Mutating a minibinder against a bacterial putative PIN domain protein

The target is a putative PIN domain protein from bacteria.

Target sequence: MLLYLDTCCFNRPFDEQAQVKIRLETEAKLHIQQLILEGKYKLAWSYVLDYENNLNPYVERQSRILQWKNIAKKTCNEAESILQEVEKLQKLGLKVVDSLHIACAMYLQCAYIITTDTGMLNKNVPKITVVNPIDFVRKESAA

Starting binder sequence: NESKEMVEQMISVLFYKIEKGELTSEKEVKRTVRQLKFFLKLFRNAGEITDEEYKDFKKQLKDLVKEFRRR

Modelled complex:
């Protein structure tokens, strides 16, 4: 099963942890990353993740996130079909970069896109499951 | 305009890597430029940058490739 984590999901542990929701999202995301390391899930990557991570002004955070690229099993690069899919996704009210993450995940045939971005989570995206890391861990545990 | 700033930052990172010698392959510079042009198309098609801004960014990328070759 192939999973896609977006940039905000990767960065969650570095966000302010005063809010309980943020701490729970951090713990859930770290658990998912451990399951990937154990081989239960495969990790997807994309050029969008590369470019957003390159904009991170904190070099240590940038480097730690980049290590996950080396673990990824599939990487999405630019393609004309992704442009077309982004245009469809934007009609749902998604921002360009969010649409691009989802389009890349769809192109790689990911089962889930895991995100903490409410803009993504609040849209009814066809063909792929957009899920918060807390909800992913809960569903995985109930199975 | 967050999309315009994002593109400006992406171009600045590319220029910085060339200046520091972290990116020395013409093949890699051209690949990065192609990917940045793809972002420009997405932002222009979404109306997040203007046609004039799109043309200006493409020119900046073209000039950057010329400068890379002159080194």
């Amino acid at each position: 099963m192939l999973l896609y984590l977006d940039t905000c999901c990767f960065n969650r542990p570095f966000d302010e942890q005063a809010q309980v929701k943020i701490r729970l999202e951090t713990e859930a995301k770290l658990h998912i990353q451990q399951l990937i390391l154990e081989g239960k899930y495969k990790l997807a990557w994309s050029y969008v993740l590369d470019y957003e991570n390159n904009l991170n002004p904190y070099v240590e955070r940038q480097s730690r996130i980049l290590q996950w690229k080396n673990i990824a099993k599939k990487t999405c690069n630019e393609a004309e079909s992704i442009l077309q899919e982004v245009e469809k996704l934007q009609k749902l009210g998604l921002k360009v970069v969010d649409s691009l993450h989802i389009a890349c995940a769809m192109y790689l045939q990911c089962a889930y896109i895991i995100t903490t971005d409410t803009g993504m989570l609040n849209k009814n995206v066809p063909k792929i499951t957009v899920v918060n890391p807390i909800d992913f861990v809960r569903k995985e545990s109930a199975a | 305009n967050e999309s315009k700033e994002m593109v400006e930052q992406m171009i600045s990172v590319l220029f910085y890597k060339i200046e520091k010698g972290e990116l020395t392959s013409e093949k890699e510079v051209k690949r990065t430029v192609r990917q940045l042009k793809f972002f420009l198309k997405l932002f222009r098609n979404a109306g997040e940058i203007t046609d004039e801004e799109y043309k200006d960014f493409k020119k900046q990328l073209k000039d950057l490739v010329k400068e890379f070759r002159r080194r």

Every structure and outcome here is a computed prediction, with nothing measured in a laboratory.

The first trial changes the binder's phenylalanine 38 to leucine and leucine 42 to tryptophan. The result is expected to be a much weaker binder than its parent, the best design so far, which here is the starting sequence. Both positions lie on the binder's second helix, where Phe38 rests against the target's Tyr47, Glu78, Ala79 and Leu83, and Leu42 against its Leu83, Val86 and Leu100. The variant has no reliable predicted placement. Tryptophan may be too bulky for this site, but the paired mutations cannot be judged separately. Both are dropped.

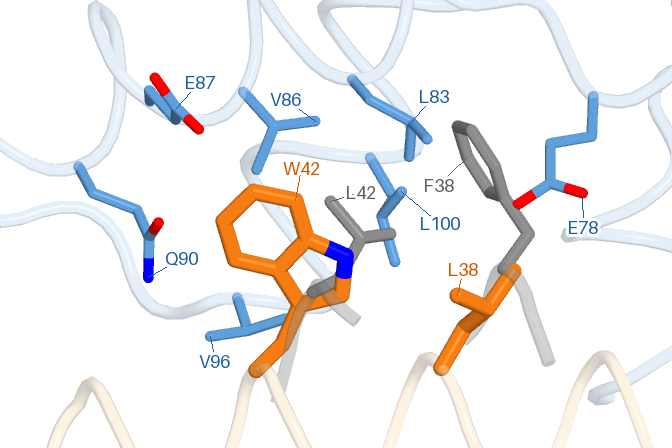
Phenylalanine 38 to leucine and leucine 42 to tryptophan, with old side chains gray, new ones orange and target residues, including Leu83, Val86 and Leu100, blue. Here and below, any dashes link polar atoms that lie close in one sampled model; only those that persist from model to model count as bonds in the text.

Trial 2 changes lysine 17 to phenylalanine on the binder's first helix, and a much weaker binder is expected. Lys17 only grazes the target's Asn54, yet the mutant cannot be placed with confidence. So slight a contact does not explain so large a loss. The parent keeps its lysine.

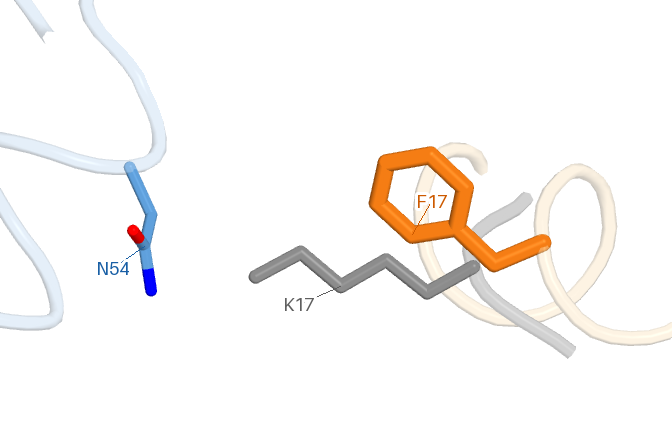
Lysine 17 to phenylalanine, beside the target's Asn54.

In trial 3, mutating glutamine 35 to arginine on the second helix is expected to give a weaker binder. Gln35 lies against the target's Tyr47, Tyr51 and Glu78 and hydrogen bonds to the latter two. Arginine might seem a natural partner for a glutamate, but no dependable arrangement emerges. Its longer, charged side chain may fit poorly in a space that suits a neutral amide. Glutamine stays.

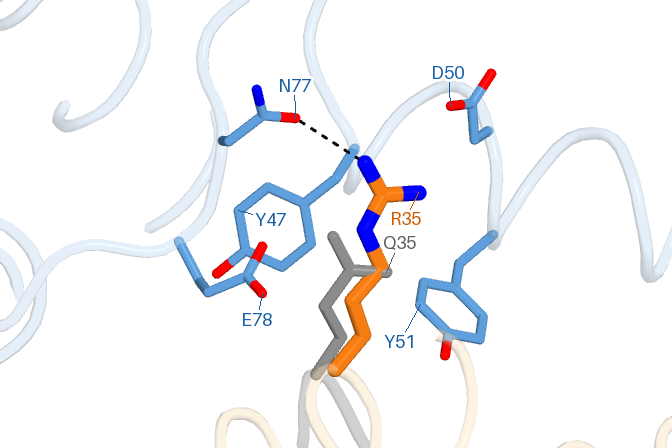
Glutamine 35 to arginine, among the target's Tyr47, Tyr51 and Glu78.

Trial 4 combines glutamine 9 to asparagine, leucine 42 to arginine and phenylalanine 43 to valine. This variant is expected to be a much weaker binder. In the parent, Gln9 on the first helix just reaches the target's Leu55, while Leu42 and Phe43 together cover the target's Leu83, Val86, Val96, Val97 and Leu100. The new contacts are too uncertain to describe. Putting a charge on that hydrophobic patch while shrinking its aromatic cover is plausibly costly, though no mutation is isolated. None is kept.

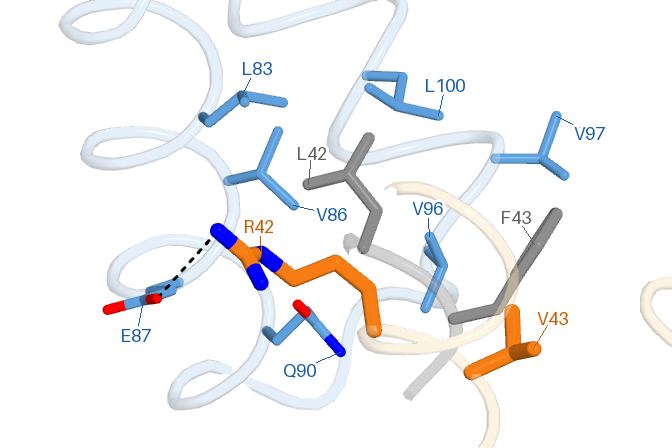
Leucine 42 to arginine and phenylalanine 43 to valine, facing the target's Leu83, Val86, Val96, Val97 and Leu100.

Changing alanine 46 to threonine in trial 5 is expected to produce a weaker binder. Ala46, late in the second helix, brushes the target's Gln90 and Val96. With threonine, the binder's position becomes uncertain, perhaps because a branched side chain needs more room than a methyl group and is less comfortable in a helix. The parent is unchanged.

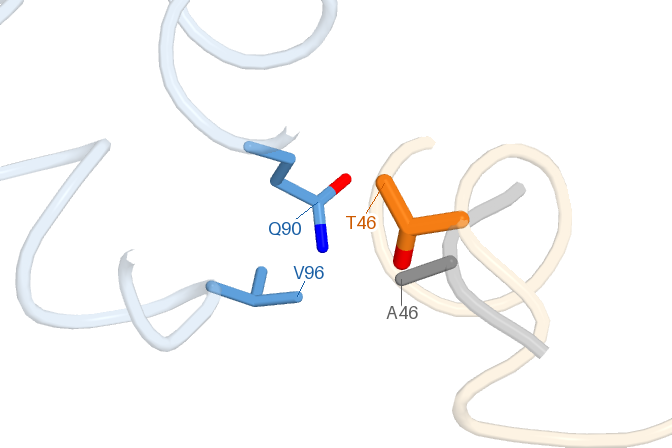
Alanine 46 to threonine, near the target's Gln90 and Val96.

Trial 6 takes leucine 36 to isoleucine, and the variant is expected to bind about as well as the parent. Leu36, on the second helix, leans on the target's Tyr51, whereas isoleucine hardly reaches it. The binder's Phe38 also loses touch with the target's Ala79. Neither contact appears decisive, and with no gain the mutation is set aside.

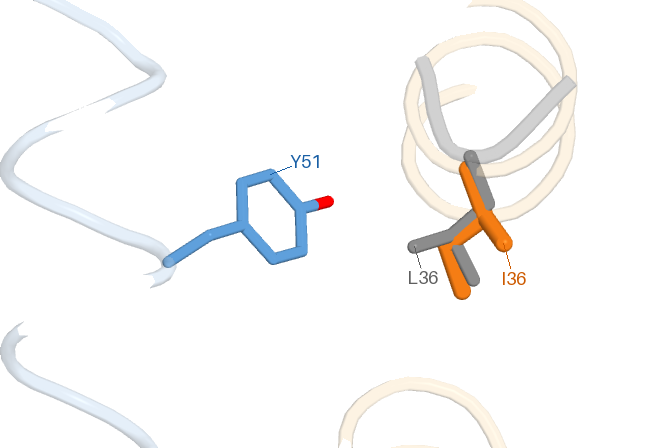
Leucine 36 to isoleucine, next to the target's Tyr51.

Trial 7 pairs glutamine 9 to asparagine with glutamine 35 to glutamate. A weaker binder is expected. The parent's Gln9 has little contact to lose, but its Gln35 hydrogen bonds to the target's Tyr51 and Glu78. Glutamate lacks the amide's hydrogen bond donor and would bring a negative charge close to that Glu78. Repulsion is a reasonable guess, although there are two mutations and no trustworthy placement to inspect. Both are discarded.

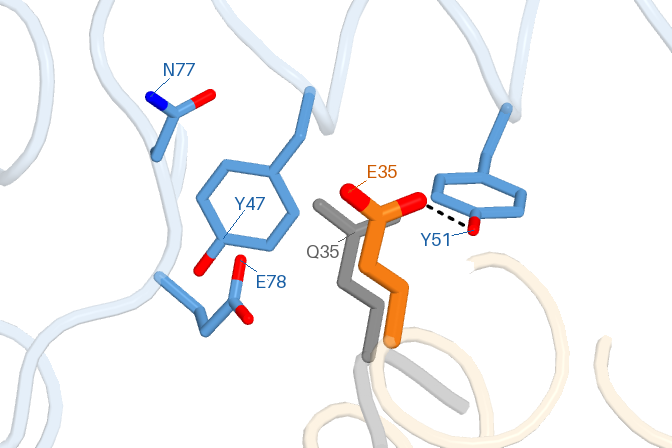
Glutamine 35 to glutamate, with the target's Tyr47, Tyr51, Asn77 and Glu78.

Trial 8 changes glutamine 9 to arginine, valine 13 to isoleucine and threonine 32 to serine. Together they are expected to make a stronger binder. On the first helix, two marginal contacts become substantial: Arg9 lies along the target's Leu55 and hydrogen bonds to its backbone, and Ile13, a carbon larger than valine, settles against the target's Asn54 and Leu55. On the second helix, Thr32's packing against the target's Tyr51 gives way to a hydrogen bond from the backbone of Ser32. Any of these could contribute, and all three mutations pass into the new parent.

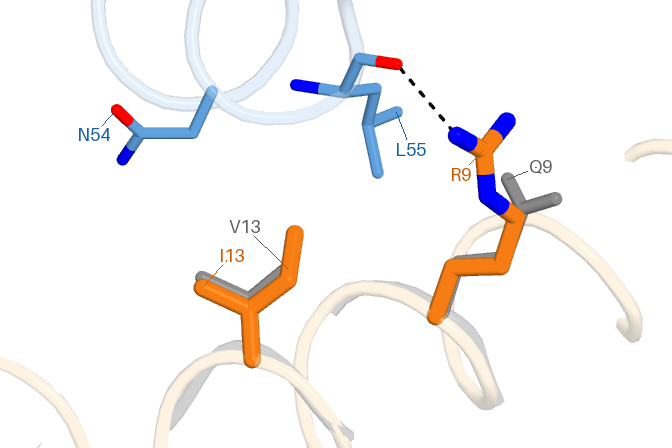
Valine 13 to isoleucine and glutamine 9 to arginine, alongside the target's Asn54 and Leu55.

In trial 9, the mutation is phenylalanine 38 to serine, and the design is expected to be a much stronger binder. The parent's ring touches the target's Tyr47, Glu78, Ala79, Ile82 and Leu83; serine instead hydrogen bonds to that Glu78. Elsewhere, the binder's Glu48 gains a hydrogen bond to the backbone of target Val96, while its Arg34 loses a salt bridge with target Glu78 and its Leu42 leaves target Val86. A small polar residue may let the helix sit more comfortably on this partly polar surface, so extensive contact need not mean a good fit. Ser38 is carried forward.

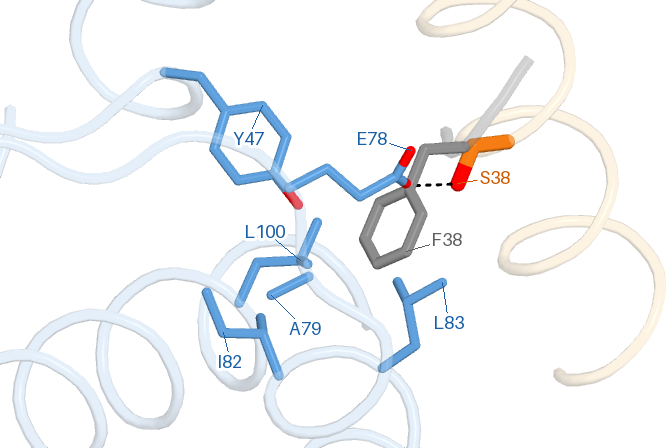
Phenylalanine 38 to serine, with the target's Tyr47, Glu78, Ala79, Ile82 and Leu83.

Trial 10 changes leucine 42 to arginine alone. The expectation is a much weaker binder. Leu42 sits among the target's Leu83, Val96 and Leu100, and the arginine variant finds no convincing position. These hydrocarbon side chains offer nothing to compensate for burying a long, charged group, which probably accounts for the loss. Leucine remains.

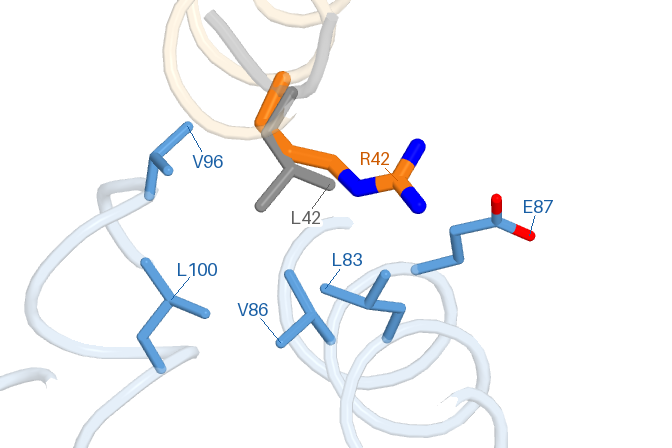
Leucine 42 to arginine, opposite the target's Leu83, Val96 and Leu100.

Trial 11 takes glutamine 35 to asparagine and leucine 40 to alanine, giving what is expected to be a stronger binder. The shorter amide keeps glutamine's packing and hydrogen bond with the target's Tyr51 and adds contact with its Tyr47. Position 40, also on the second helix, has no consistent target contact before or after. The binder's Met10, Ser38 and Leu42 gain packing against the target's Leu55, Leu83 and Val86, respectively. This suggests a snugger fit overall, though the credit cannot be divided. Both mutations join the parent.

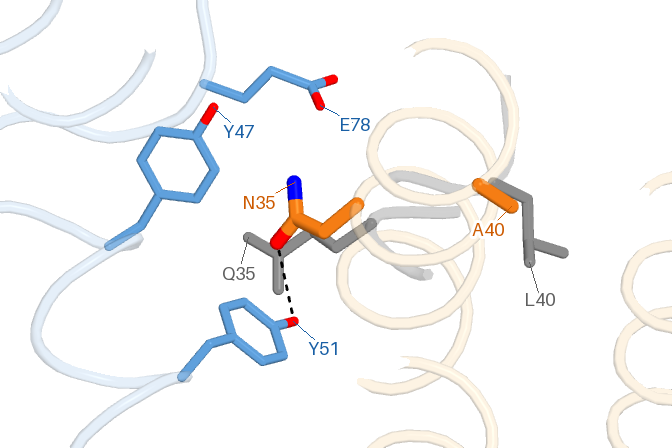
Glutamine 35 to asparagine and leucine 40 to alanine, shown with the target's Tyr47, Tyr51 and Glu78.

With leucine 42 to alanine and aspartate 56 to glutamate, the design in trial 12 is expected to be a comparable binder. Leu42 reaches the target's Val86, Val96 and Leu100, while alanine retains only the last. Position 56, on the third helix, stays clear of the interface. The binder's Arg31 and Asn35 pick up contacts with target Asn77, and its Ser32 backbone bonds to target Tyr51. Against this, Asn35 and Ser38 lose hydrogen bonds to target Tyr51 and Glu78, and Met6 leaves target Val97. A small side chain at 42 thus seems tolerable, perhaps because other contacts adjust. Neither mutation is adopted.

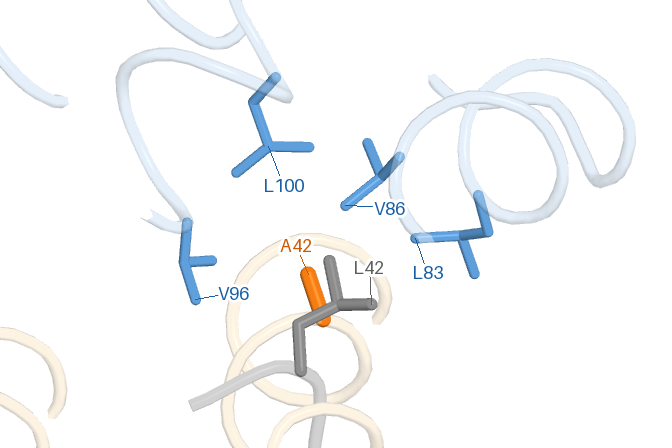
Leucine 42 to alanine, facing the target's Leu83, Val86, Val96 and Leu100.

Trial 13 mutates phenylalanine 39 to methionine and glutamate 48 to lysine, and is expected to yield a much weaker binder. Phe39 extends from the second helix to the target's Tyr47, Tyr51 and Leu100. Glu48, in the following loop, touches the target's Val96 and hydrogen bonds to its backbone. The variant has no reliable placement. Flexible methionine may be a poor substitute for a flat ring among tyrosines, and lysine's side chain cannot accept a hydrogen bond as glutamate's does. Either could be responsible, and both are rejected.

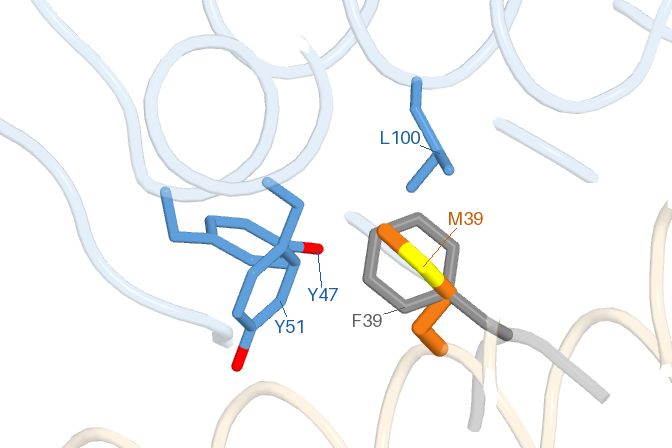
Phenylalanine 39 to methionine, among the target's Tyr47, Tyr51 and Leu100.

In trial 14, leucine 36 to phenylalanine is expected to leave binding about the same. Both side chains rest on the target's Tyr51, and the binder's Ser32 gains a hydrogen bond to that tyrosine. Taken with the earlier isoleucine, this suggests that position 36 accepts several hydrophobic shapes without much preference. The parent retains leucine.

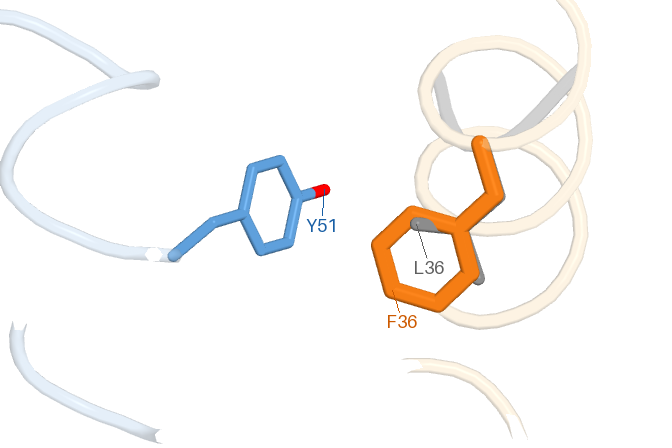
Leucine 36 to phenylalanine, beside the target's Tyr51.

Trial 15 changes isoleucine 18 to valine on the first helix and lysine 41 to isoleucine on the second. The result is expected to be a stronger binder. Neither position makes lasting contact with the target, before or after. Elsewhere, the binder's Arg31 and Arg34 gain packing against the target's Asn77 and Glu78, and its Ser32 backbone bonds to target Tyr51. Meanwhile its Asn35 loses a hydrogen bond to that tyrosine, and its Ser38 lets go of target Glu78 and Leu83. These exchanges do not clearly explain the gain, which may be indirect. Both mutations enter the parent.

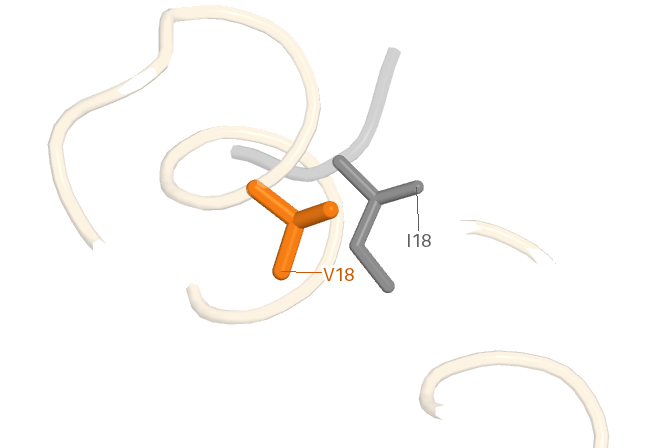
Isoleucine 18 to valine, with no target residue near enough to be drawn.

Trial 16 returns serine 38 to phenylalanine, and a much weaker binder is expected. In this parent, Ser38 touches and hydrogen bonds to the target's Tyr47; the ring instead lies against the target's Glu78 and Leu83. The binder's Arg9, Asn35 and Glu48 regain hydrogen bonds, but its Ser32 loses the backbone bond to target Tyr51, and its Arg34 and Asn35 lose packing with target Glu78 and Tyr47. The swap has now been tried in both directions, and both results suggest that a large ring hinders the fit here. Serine stays.

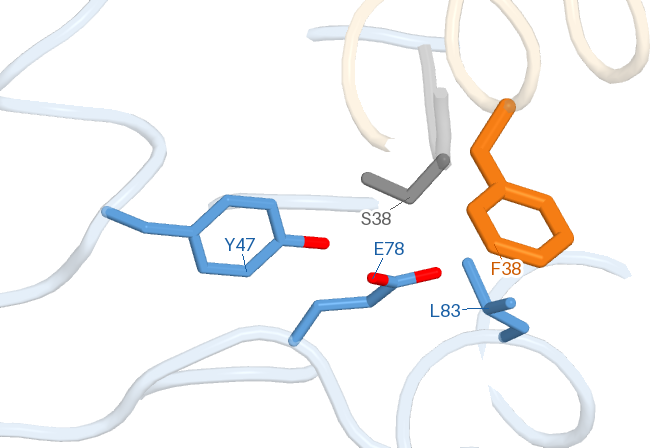
Serine 38 to phenylalanine, with the target's Tyr47, Glu78 and Leu83.

Trial 17 combines isoleucine 13 to valine, leucine 42 to phenylalanine and alanine 46 to glutamine. This design is expected to be a much weaker binder. The parent's Ile13 meets the target's Asn54 and Leu55, its Leu42 nestles among target Leu83, Val86, Val96 and Leu100, and its Ala46 skims target Gln90 and Val96. Where the variant would sit is unclear. Crowding at 42 and 46 would agree with earlier trials, though trimming position 13 may also matter. None of the three is kept.

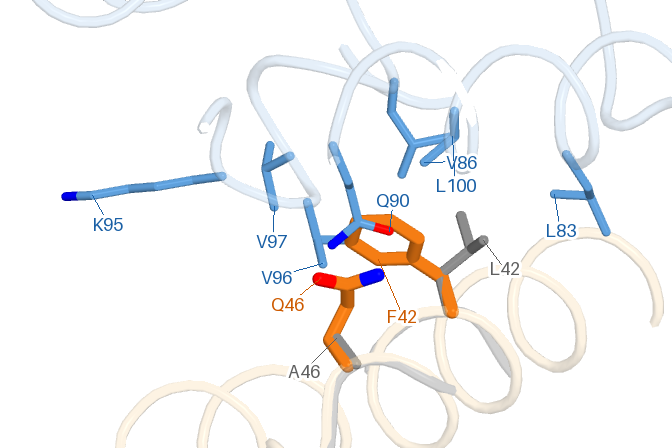
Leucine 42 to phenylalanine and alanine 46 to glutamine, overlaid on the parent's pose near the target's Leu83, Val86, Gln90, Val96 and Leu100.

The best design overall comes from trial 15 and is expected to be a much stronger binder than the start, with a confidently predicted interface. Its new residues are Arg9, Ile13, Val18, Ser32, Asn35, Ser38, Ala40 and Ile41.

Final binder sequence: NESKEMVERMISILFYKVEKGELTSEKEVKRSVRNLKSFAILFRNAGEITDEEYKDFKKQLKDLVKEFRRR

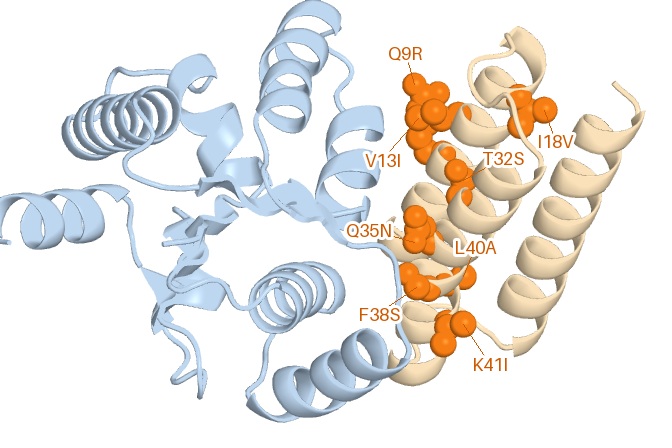
The whole final complex, with the target pale blue, the binder pale orange and side chains that differ from the start as orange spheres.

Against this target, the predictions favor a binder whose second helix presents a hydrophobic center. Phe39 meets the target's Tyr47, Val48, Tyr51 and Leu100, Phe43 covers its Val96 and Val97, and Leu42 fits among its Leu83, Val86, Val96 and Leu100. Keeping both rings looks prudent, although each is replaced only alongside other mutations. Position 42 suits a modest nonpolar side chain, with alanine tolerated, while position 36 accepts leucine, isoleucine or phenylalanine. From the first helix, the nonpolar Met6, Met10 and Ile13 gather around the target's Leu55.

Beside that center, the predictions favor short polar residues. The clearest case is Ser38, which hydrogen bonds to the target's Tyr47. In the final model, Asn35 bonds to the target's Asn77 and Glu78 backbone, and the Ser32 backbone to its Tyr51. The binder's Arg34 adds a salt bridge with target Glu78, and its Asn45 a hydrogen bond to target Glu87.

The predictions disfavor phenylalanine at binder positions 17 and 38, arginine at 35 and 42, and threonine at 46. Less directly, since the evidence comes from combined mutations, they also argue against glutamate at 35, aromatic bulk at 42 and glutamine at 46.